Nanobody design against avian Nudix hydrolase 18

The binder covers a surface of avian Nudix hydrolase 18 built mostly from strands and partly from loops. Leucines, valines and aromatic side chains lie there among several arginines and acidic residues.

Target sequence: MGEAPAAELDAVLGGGGWDVGANFEGPPPPTGPVRLGRNACYVVLAVLFNEEDEVLLVQEAKAECRGRWYLPAGRMEPGEGIVAAMRREVKEETGLECQPLSLLALEERGPAWIRFAFLARPTGPPDGHWCPL

The starting design is a 117-residue nanobody: QVQLQESGGGLVQPGGSLRLSCAASGSIVSDYDVGWYRQAPGKQREPVAISVSEVILVYAEPVKGRFTISRDNAQNKVYLQMNSLKPEDTAVYYCWLFDPPEDEASWGQGTQVTVSS

Predicted complex (target, then binder):
């Protein structure tokens, strides 16, 4: 840790190596297979832009969240592909079919919770499932 | 328990600027999705800007290009920079934090922004 950089450089130049003093320990992995809905949660989230570059938000129906508009999102179900999950959540919450365009971000929060954020384009008009602003 | 306190509101002339600040306690802002919502008299509360984690920034169409959401993780604060203000921006502005794993949201008490001649 407090070794001078010259010692590390000498090791590399001599064809050896050097000790990395970083601590890479993390929480222990699950002891069995990853199982969505039991010991792991994958969440999909969609950023939908229409032809006017407007983003689609949905309103939460729960009373404690009244007035909250957020991006379409939900949990991936066991046996479901991640893109299929994104399309399903968008359809369930907005009534829209969509075309996935790219993965914008992947975020891990704590062990076994991962969110996949997609960029997508709607392919039809809303059928009235979401609440207006 | 998460507690949110907005500040920086006030009276401003059209075309002016304000910077809203939201101080969070009982939480670490970097662990949340964050946002600003507003509510004009007689209207429903509407989103203004949402930061999904720190990488995806989404703005309501009426404020796009004029408002910027940002965070200061060192001070545990969220900001809304509001430029080119219009009378239609008059509202109470609320800070919002969302914890996606727990599906839980927290709201501030709001700060009044009034844009008038």
């Amino acid at each position: 840790m407090g070794e001078a950089p010259a010692a590390e450089l000498d090791a590399v130049l001599g064809g050896g190596g050097w000790d990395v003093g970083a601590n890479f320990e993390g929480p222990p992995p699950p002891t069995g297979p990853v199982r969505l809905g039991r010991n792991a949660c994958y969440v999909v989230l969609a950023v939908l832009f229409n032809e006017e570059d407007e983003v689609l938000l949905v309103q939460e129906a729960k009373a404690e969240c009244r007035g909250r508009w957020y991006l379409p999102a939900g949990r991936m179900e066991p046996g479901e592909g991640i893109v299929a999950a994104m399309r399903r959540e968008v359809k369930e919450e907005t009534g829209l079919e969509c075309q996935p365009l790219s993965l914008l971000a992947l975020e891990e929060r704590g062990p076994a919770w991962i969110r996949f954020a997609f960029l997508a384009r709607p392919t039809g008009p809303p059928d009235g499932h979401w609440c207006p602003l | 328990q998460v507690q949110l306190q907005e500040s920086g509101g006030g009276l401003v002339q059209p075309g002016g600027s304000l910077r809203l600040s939201c101080a969070a306690s009982g939480s670490i802002v970097s662990d949340y999705d964050v946002g600003w919502y507003r509510q004009a008299p007689g209207k429903q509360r509407e989103p203004v800007a949402i930061s999904v984690s720190e990488v995806i920034l989404v703005y309501a169409e009426p404020v796009k290009g004029r408002f910027t959401i940002s965070r200061d993780n060192a001070q545990n604060k969220v900001y809304l920079q509001m430029n080119s203000l219009k009378p239609e921006d008059t509202a109470v502005y609320y800070c919002w934090l969302f914890d996606p794993p727990e599906d839980e949201a927290s709201w501030g008490q709001g700060t009044q922004v009034t844009v008038s001649s």

Structures and outcomes alike are predictions, with no binding measurement behind them. Numbering runs sequentially along each chain rather than by an antibody scheme, and residues belong to the binder unless marked as the target's. Each candidate is made from and compared with the baseline, the best design so far.

Y32F/D103N ranks about level with the starting design. Position 32 in CDR1 only grazes target R109, with or without its hydroxyl. In CDR3, the neutral asparagine gives up the salt bridges from D103 to target K62 and R68, so these appear dispensable here. The baseline stays.

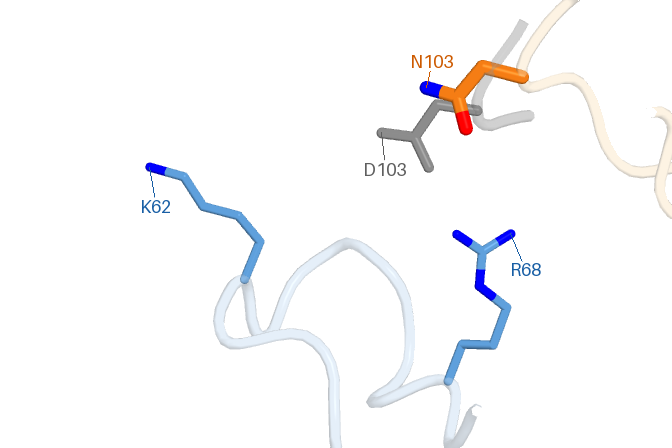
D103N beside target K62 and R68, with the old side chain gray, the new one orange and target residues blue. Here and below, any dashes link polar atoms that lie close in one sampled model; some don't hold up in repeat predictions, and the text doesn't count them.

Y32V/S53N leaves predicted affinity essentially unchanged and is not kept. V32 is as marginal a contact as the tyrosine. In CDR2, S53 hardly reaches target E107 and R115, whereas the longer N53 rests against E107 and hydrogen bonds to it. Elsewhere D99 replaces D33 as the salt-bridge partner of target R109, and F98 leaves target R68, so gains and losses may cancel.

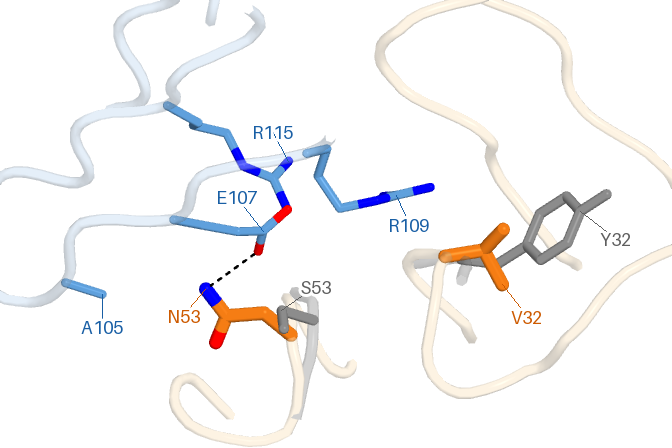
S53N and Y32V with target A105, E107, R109 and R115.

P100Q/A105W, both in CDR3, makes little difference to the ranking and is set aside. P100 lies against target R109 and W113; glutamine keeps the W113 contact and hydrogen bonds to target R115. W105 covers target R68 and Y70, where alanine only brushed R68. However, W96, F98 and D103 all lose their hold on that arginine, suggesting that the large indole merely displaces other contacts.

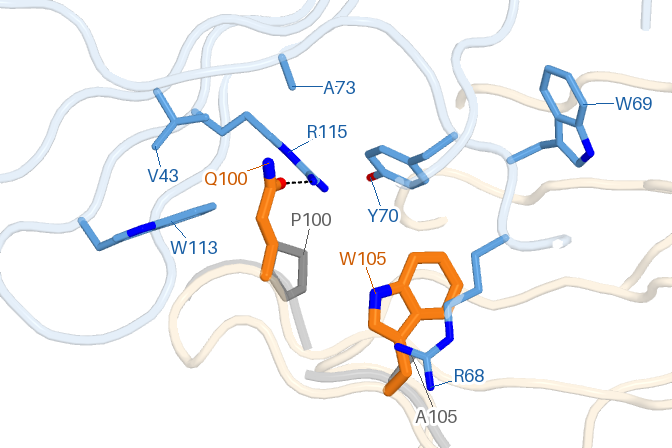
P100Q and A105W among target residues including R68, Y70, W113 and R115.

D99N/P100K is predicted to bind more weakly than the baseline. N99 loses the aspartate's light contact with target R109, and K100 leaves target R109 and W113 for target A73. The pose shifts, costing the D33 salt bridge to R109 and the packing of F98 on target Y70. Removing a negative charge and adding a positive one plausibly suits this arginine-rich area poorly.

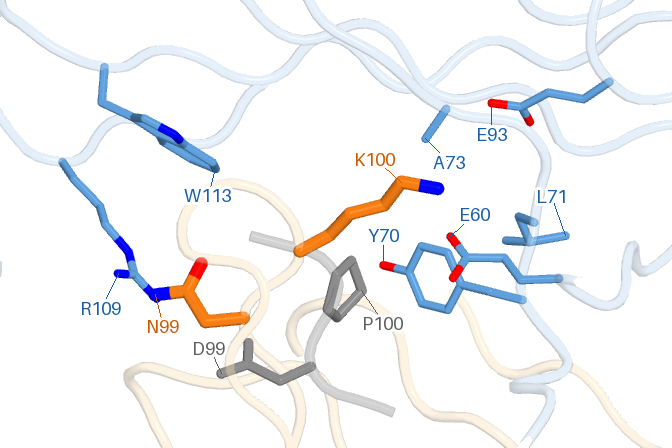
P100K and D99N near target residues including A73, R109 and W113.

I50E/P100L is inferior by the score, and the model cannot place it with confidence. In the baseline, I50 of CDR2 lies on target Y70 and P100 on target R109 and W113. Glutamate brings a charge to a nonpolar contact, while leucine removes the proline's constraint on the loop. Either could be responsible.

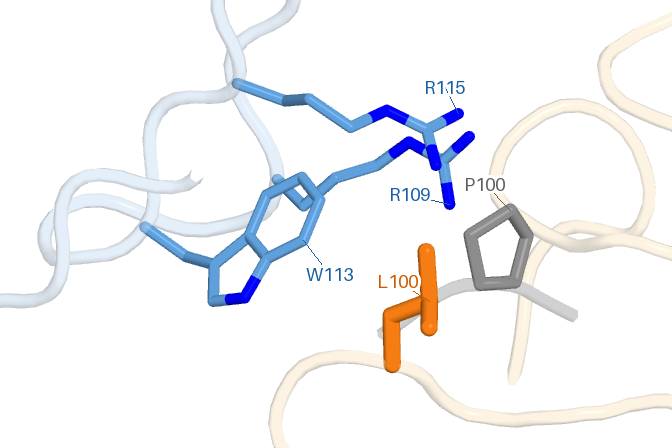
P100L with target R109, W113 and R115.

V52A/P100R ranks far lower, also without a reliable pose. Alanine shortens a CDR2 side chain that lightly touches target L45, Y70, L71 and R115. Arginine puts a long, positive side chain where proline met target R109 and W113. Repulsion is a reasonable guess, although the two substitutions cannot be separated.

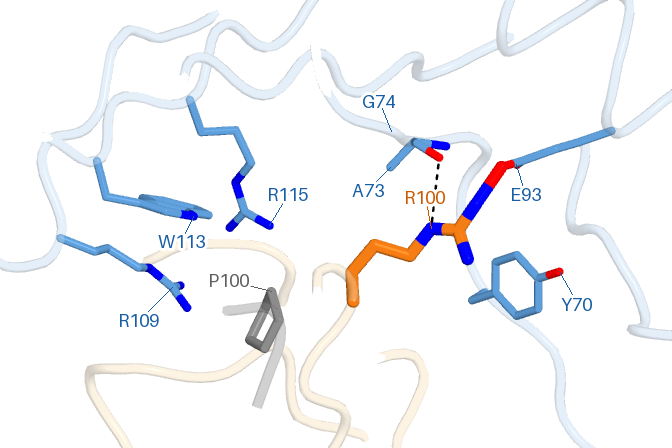
P100R among target residues including Y70, R109, W113 and R115.

V55F/A105D is expected to be a stronger binder and becomes the baseline. In CDR2, V55 skims target A105, and F55 has no consistent contact. In CDR3, D105 turns the alanine's faint contact with target R68 into a salt bridge. That charge pairing is the more obvious explanation, though it is not tested alone. An unfavorable approach of D33 to target E107 also disappears, as does the packing of P101 on target R109.

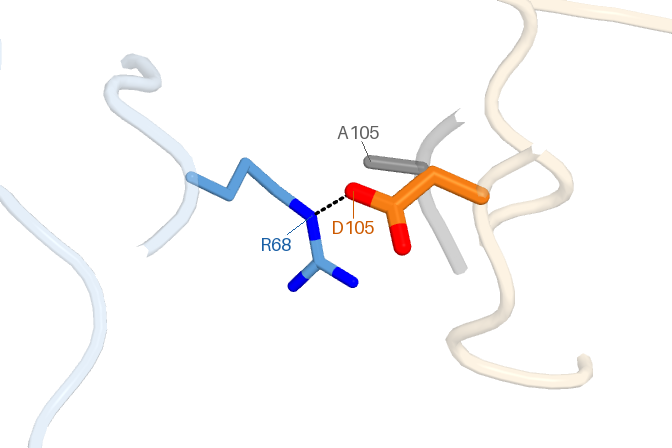
A105D beside target R68.

For D33V/L57M, predicted affinity is much lower than for the new baseline, and no trustworthy pose emerges. D33 in CDR1 hydrogen bonds to target Y70 and forms salt bridges with target R109 and R115, none of which a valine side chain can do. L57 in CDR2 has no regular target contact, so suspicion falls mainly on position 33.

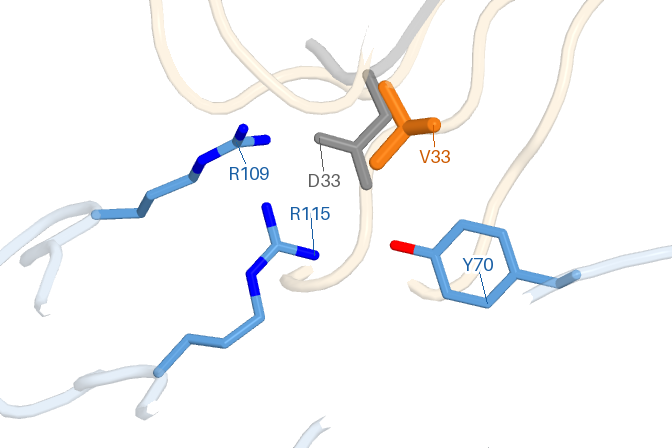
D33V laid onto the baseline pose, with target Y70, R109 and R115.

D33M/V58Y is expected to be a far weaker binder, and its placement is uncertain. Methionine offers length but no charge to the target arginines that D33 pairs with. Tyrosine also adds bulk in CDR2, where V58 fits against target V55 and L71, so crowding may contribute.

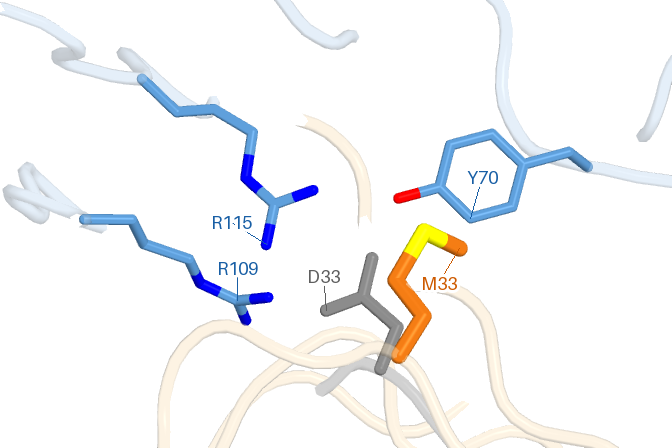
D33M laid onto the baseline pose, with target Y70, R109 and R115.

D33T/V52Y falls far below the baseline, again with no dependable pose. Threonine can hydrogen bond but cannot replace the salt bridges of D33, and tyrosine may be too large where V52 now meets target Y70. Neutral replacements for D33 keep accompanying large drops, which suggests that its charge matters.

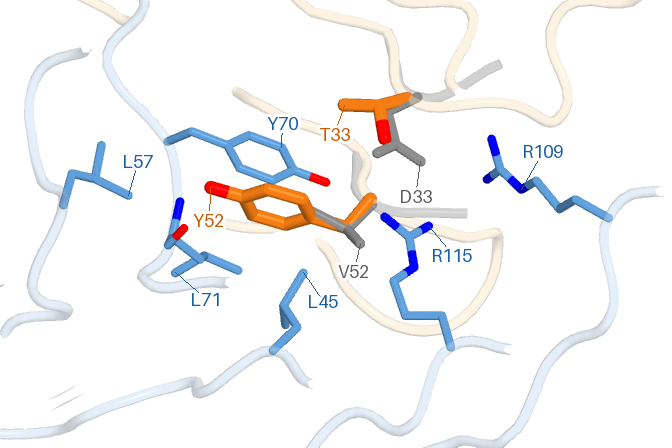
V52Y and D33T laid onto the baseline pose, near target residues including L45, Y70, R109 and R115.

S53M/P101M is predicted to bind more tightly and is carried forward. M53 trades the serine's hydrogen bond to target E107 for packing across target A105, E107, R115 and A117. M101 keeps the proline's contact with target W113 and also reaches target R109. Flexible, nonpolar methionine can lie along the hydrocarbon parts of charged side chains, which may explain the gain. F55 now settles on target A105, while D33 loses its bridge to R109 but keeps the one to R115.

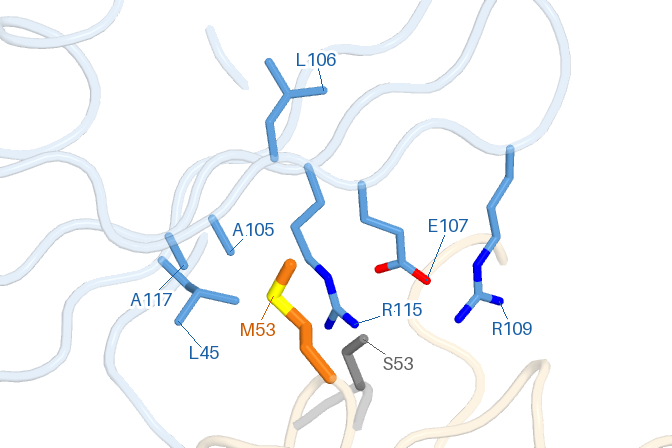
S53M among target residues including A105, E107, R115 and A117.

S30Y/D31Y, both in CDR1, ranks about the same as this baseline and is not adopted. Y30 loses the serine's slight touch on target R109. Y31 lies against target F24, replacing the backbone hydrogen bond from D31 to R109. D99 gains a salt bridge to R109 and both new methionines add contacts, but the contacts do not explain why no benefit follows.

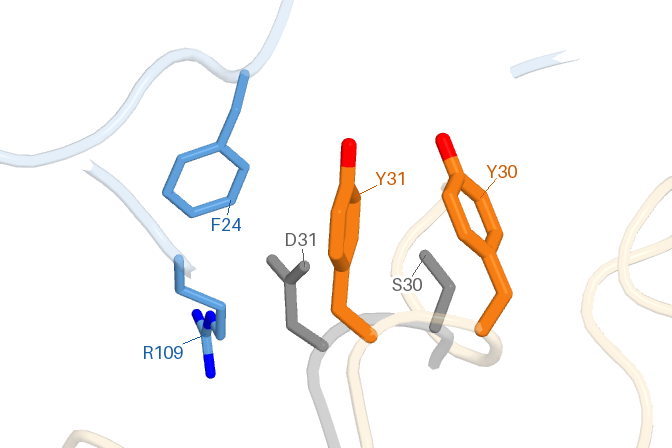
D31Y and S30Y with target F24 and R109.

D31F/I50F is superior by the score and becomes the baseline. F31 retains the hydrogen bond to target R109, which uses the backbone and needs no aspartate. I50 by now only skirts target L57 and W69, whereas F50 sits against target L57 and Y70. The larger ring probably fills this hydrophobic patch better, though the credit belongs to the pair. Framework Y37 also shifts its packing from target W69 to R68.

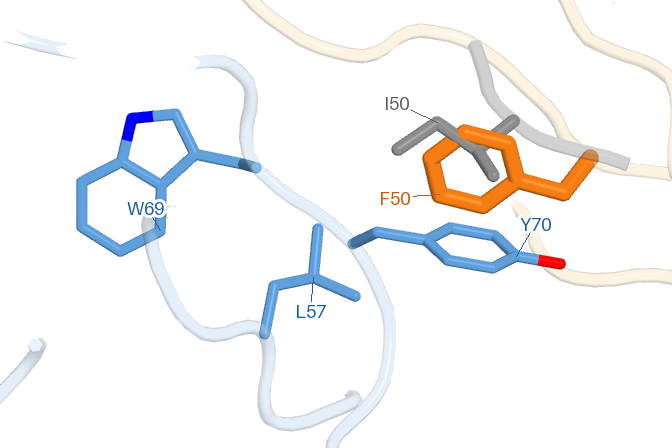
I50F with target L57, W69 and Y70.

W96E/M101N, both in CDR3, has a much lower predicted affinity. W96 spans target R68 and Y70, but glutamate scarcely reaches R68 despite its complementary charge. N101 stays against target W113 and hydrogen bonds to it, without the methionine's contact with target R109. D33 also loses target Y70, hinting that the tryptophan supports neighboring contacts.

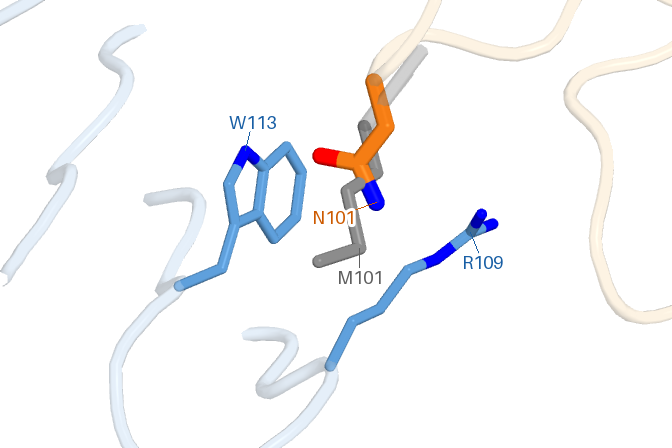
M101N with target R109 and W113.

Y59F/D105L is predicted to bind far more weakly. In CDR2, Y59 has only a glancing contact with target V55, and F59 has no lasting one. L105 still rests on target R68 but cannot form the aspartate's salt bridge, and both D33 and F50 come away from target Y70. Together with the gain from V55F/A105D and the lack of one from P100Q/A105W, this suggests that charge serves position 105 better than bulk.

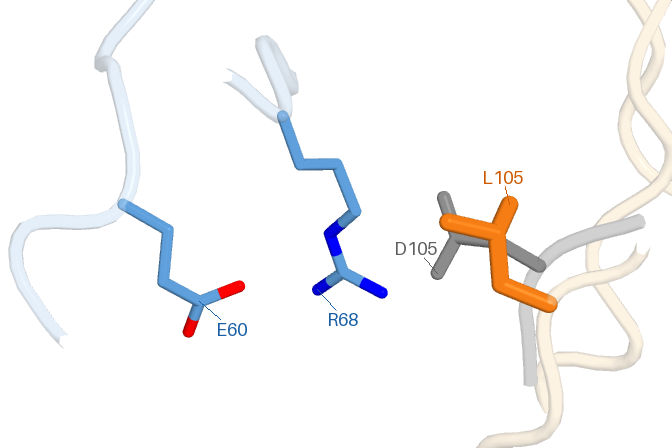
D105L near target E60 and R68.

W96A/M101F ranks far below the baseline. Alanine gives up the tryptophan's contacts with target R68 and Y70, and D33 and F50 lose Y70 as well. F101 meets target R109 and W113 just as methionine does, making the missing indole the likelier cause, in agreement with W96E/M101N.

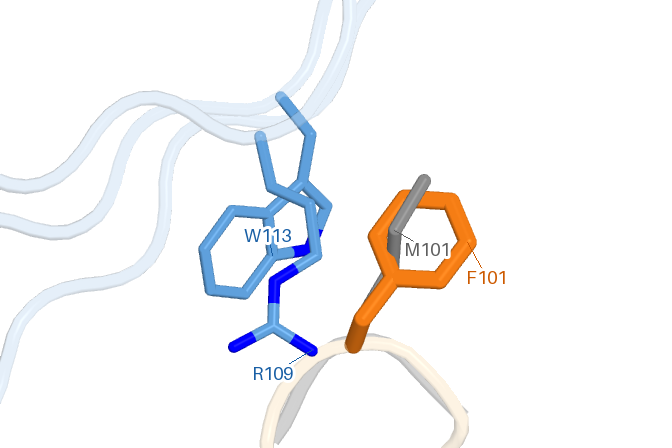
M101F with target R109 and W113.

D33Q/D99Y is far inferior by the score and yields no convincing pose. In the baseline, D33 contacts target Y70 and pairs with target R115, while D99 pairs with target R109. Both replacements can hydrogen bond, but neither is charged, so the likely problem is that these arginines lose their acidic partners.

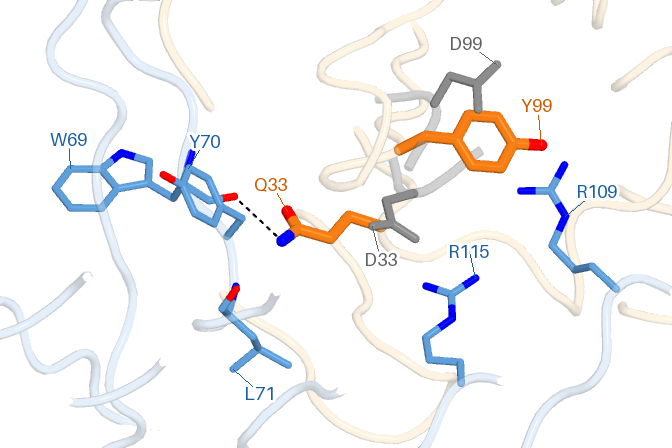
D33Q and D99Y laid onto the baseline pose, near target residues including Y70, R109 and R115.

The best design overall carries D31F/I50F/S53M/V55F/P101M/A105D. It ranks far above the start, and its interface is predicted with moderate confidence.

Final sequence: QVQLQESGGGLVQPGGSLRLSCAASGSIVSFYDVGWYRQAPGKQREPVAFSVMEFILVYAEPVKGRFTISRDNAQNKVYLQMNSLKPEDTAVYYCWLFDPMEDEDSWGQGTQVTVSS

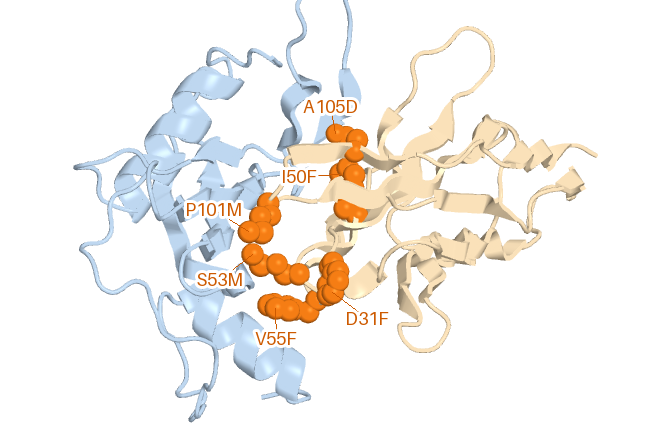
The final complex, with the target pale blue, the binder pale orange and the side chains that differ from the start as orange spheres.

For this target, the predictions favor acidic side chains facing its arginines: D33 at target R115, D105 at target R68 and, less certainly, D99 at target R109. They also favor aromatic packing around target Y70, supplied by W96, F50 and F98. Methionine suits position 53, across the strands bearing target E107 and R115, and position 101, beside P100 on target R109 and W113. Framework Y37 and P47 extend the interface over target W69, while positions 32 and 103 appear tolerant.

The changes to avoid are neutralizing D33 or D105, shrinking W96 and placing a positive charge at 100, and there is no support for altering V52 or making position 50 acidic. Because every substitution is tested with a partner, these preferences are inferences, firmest where the pattern repeats, as at D33 and W96.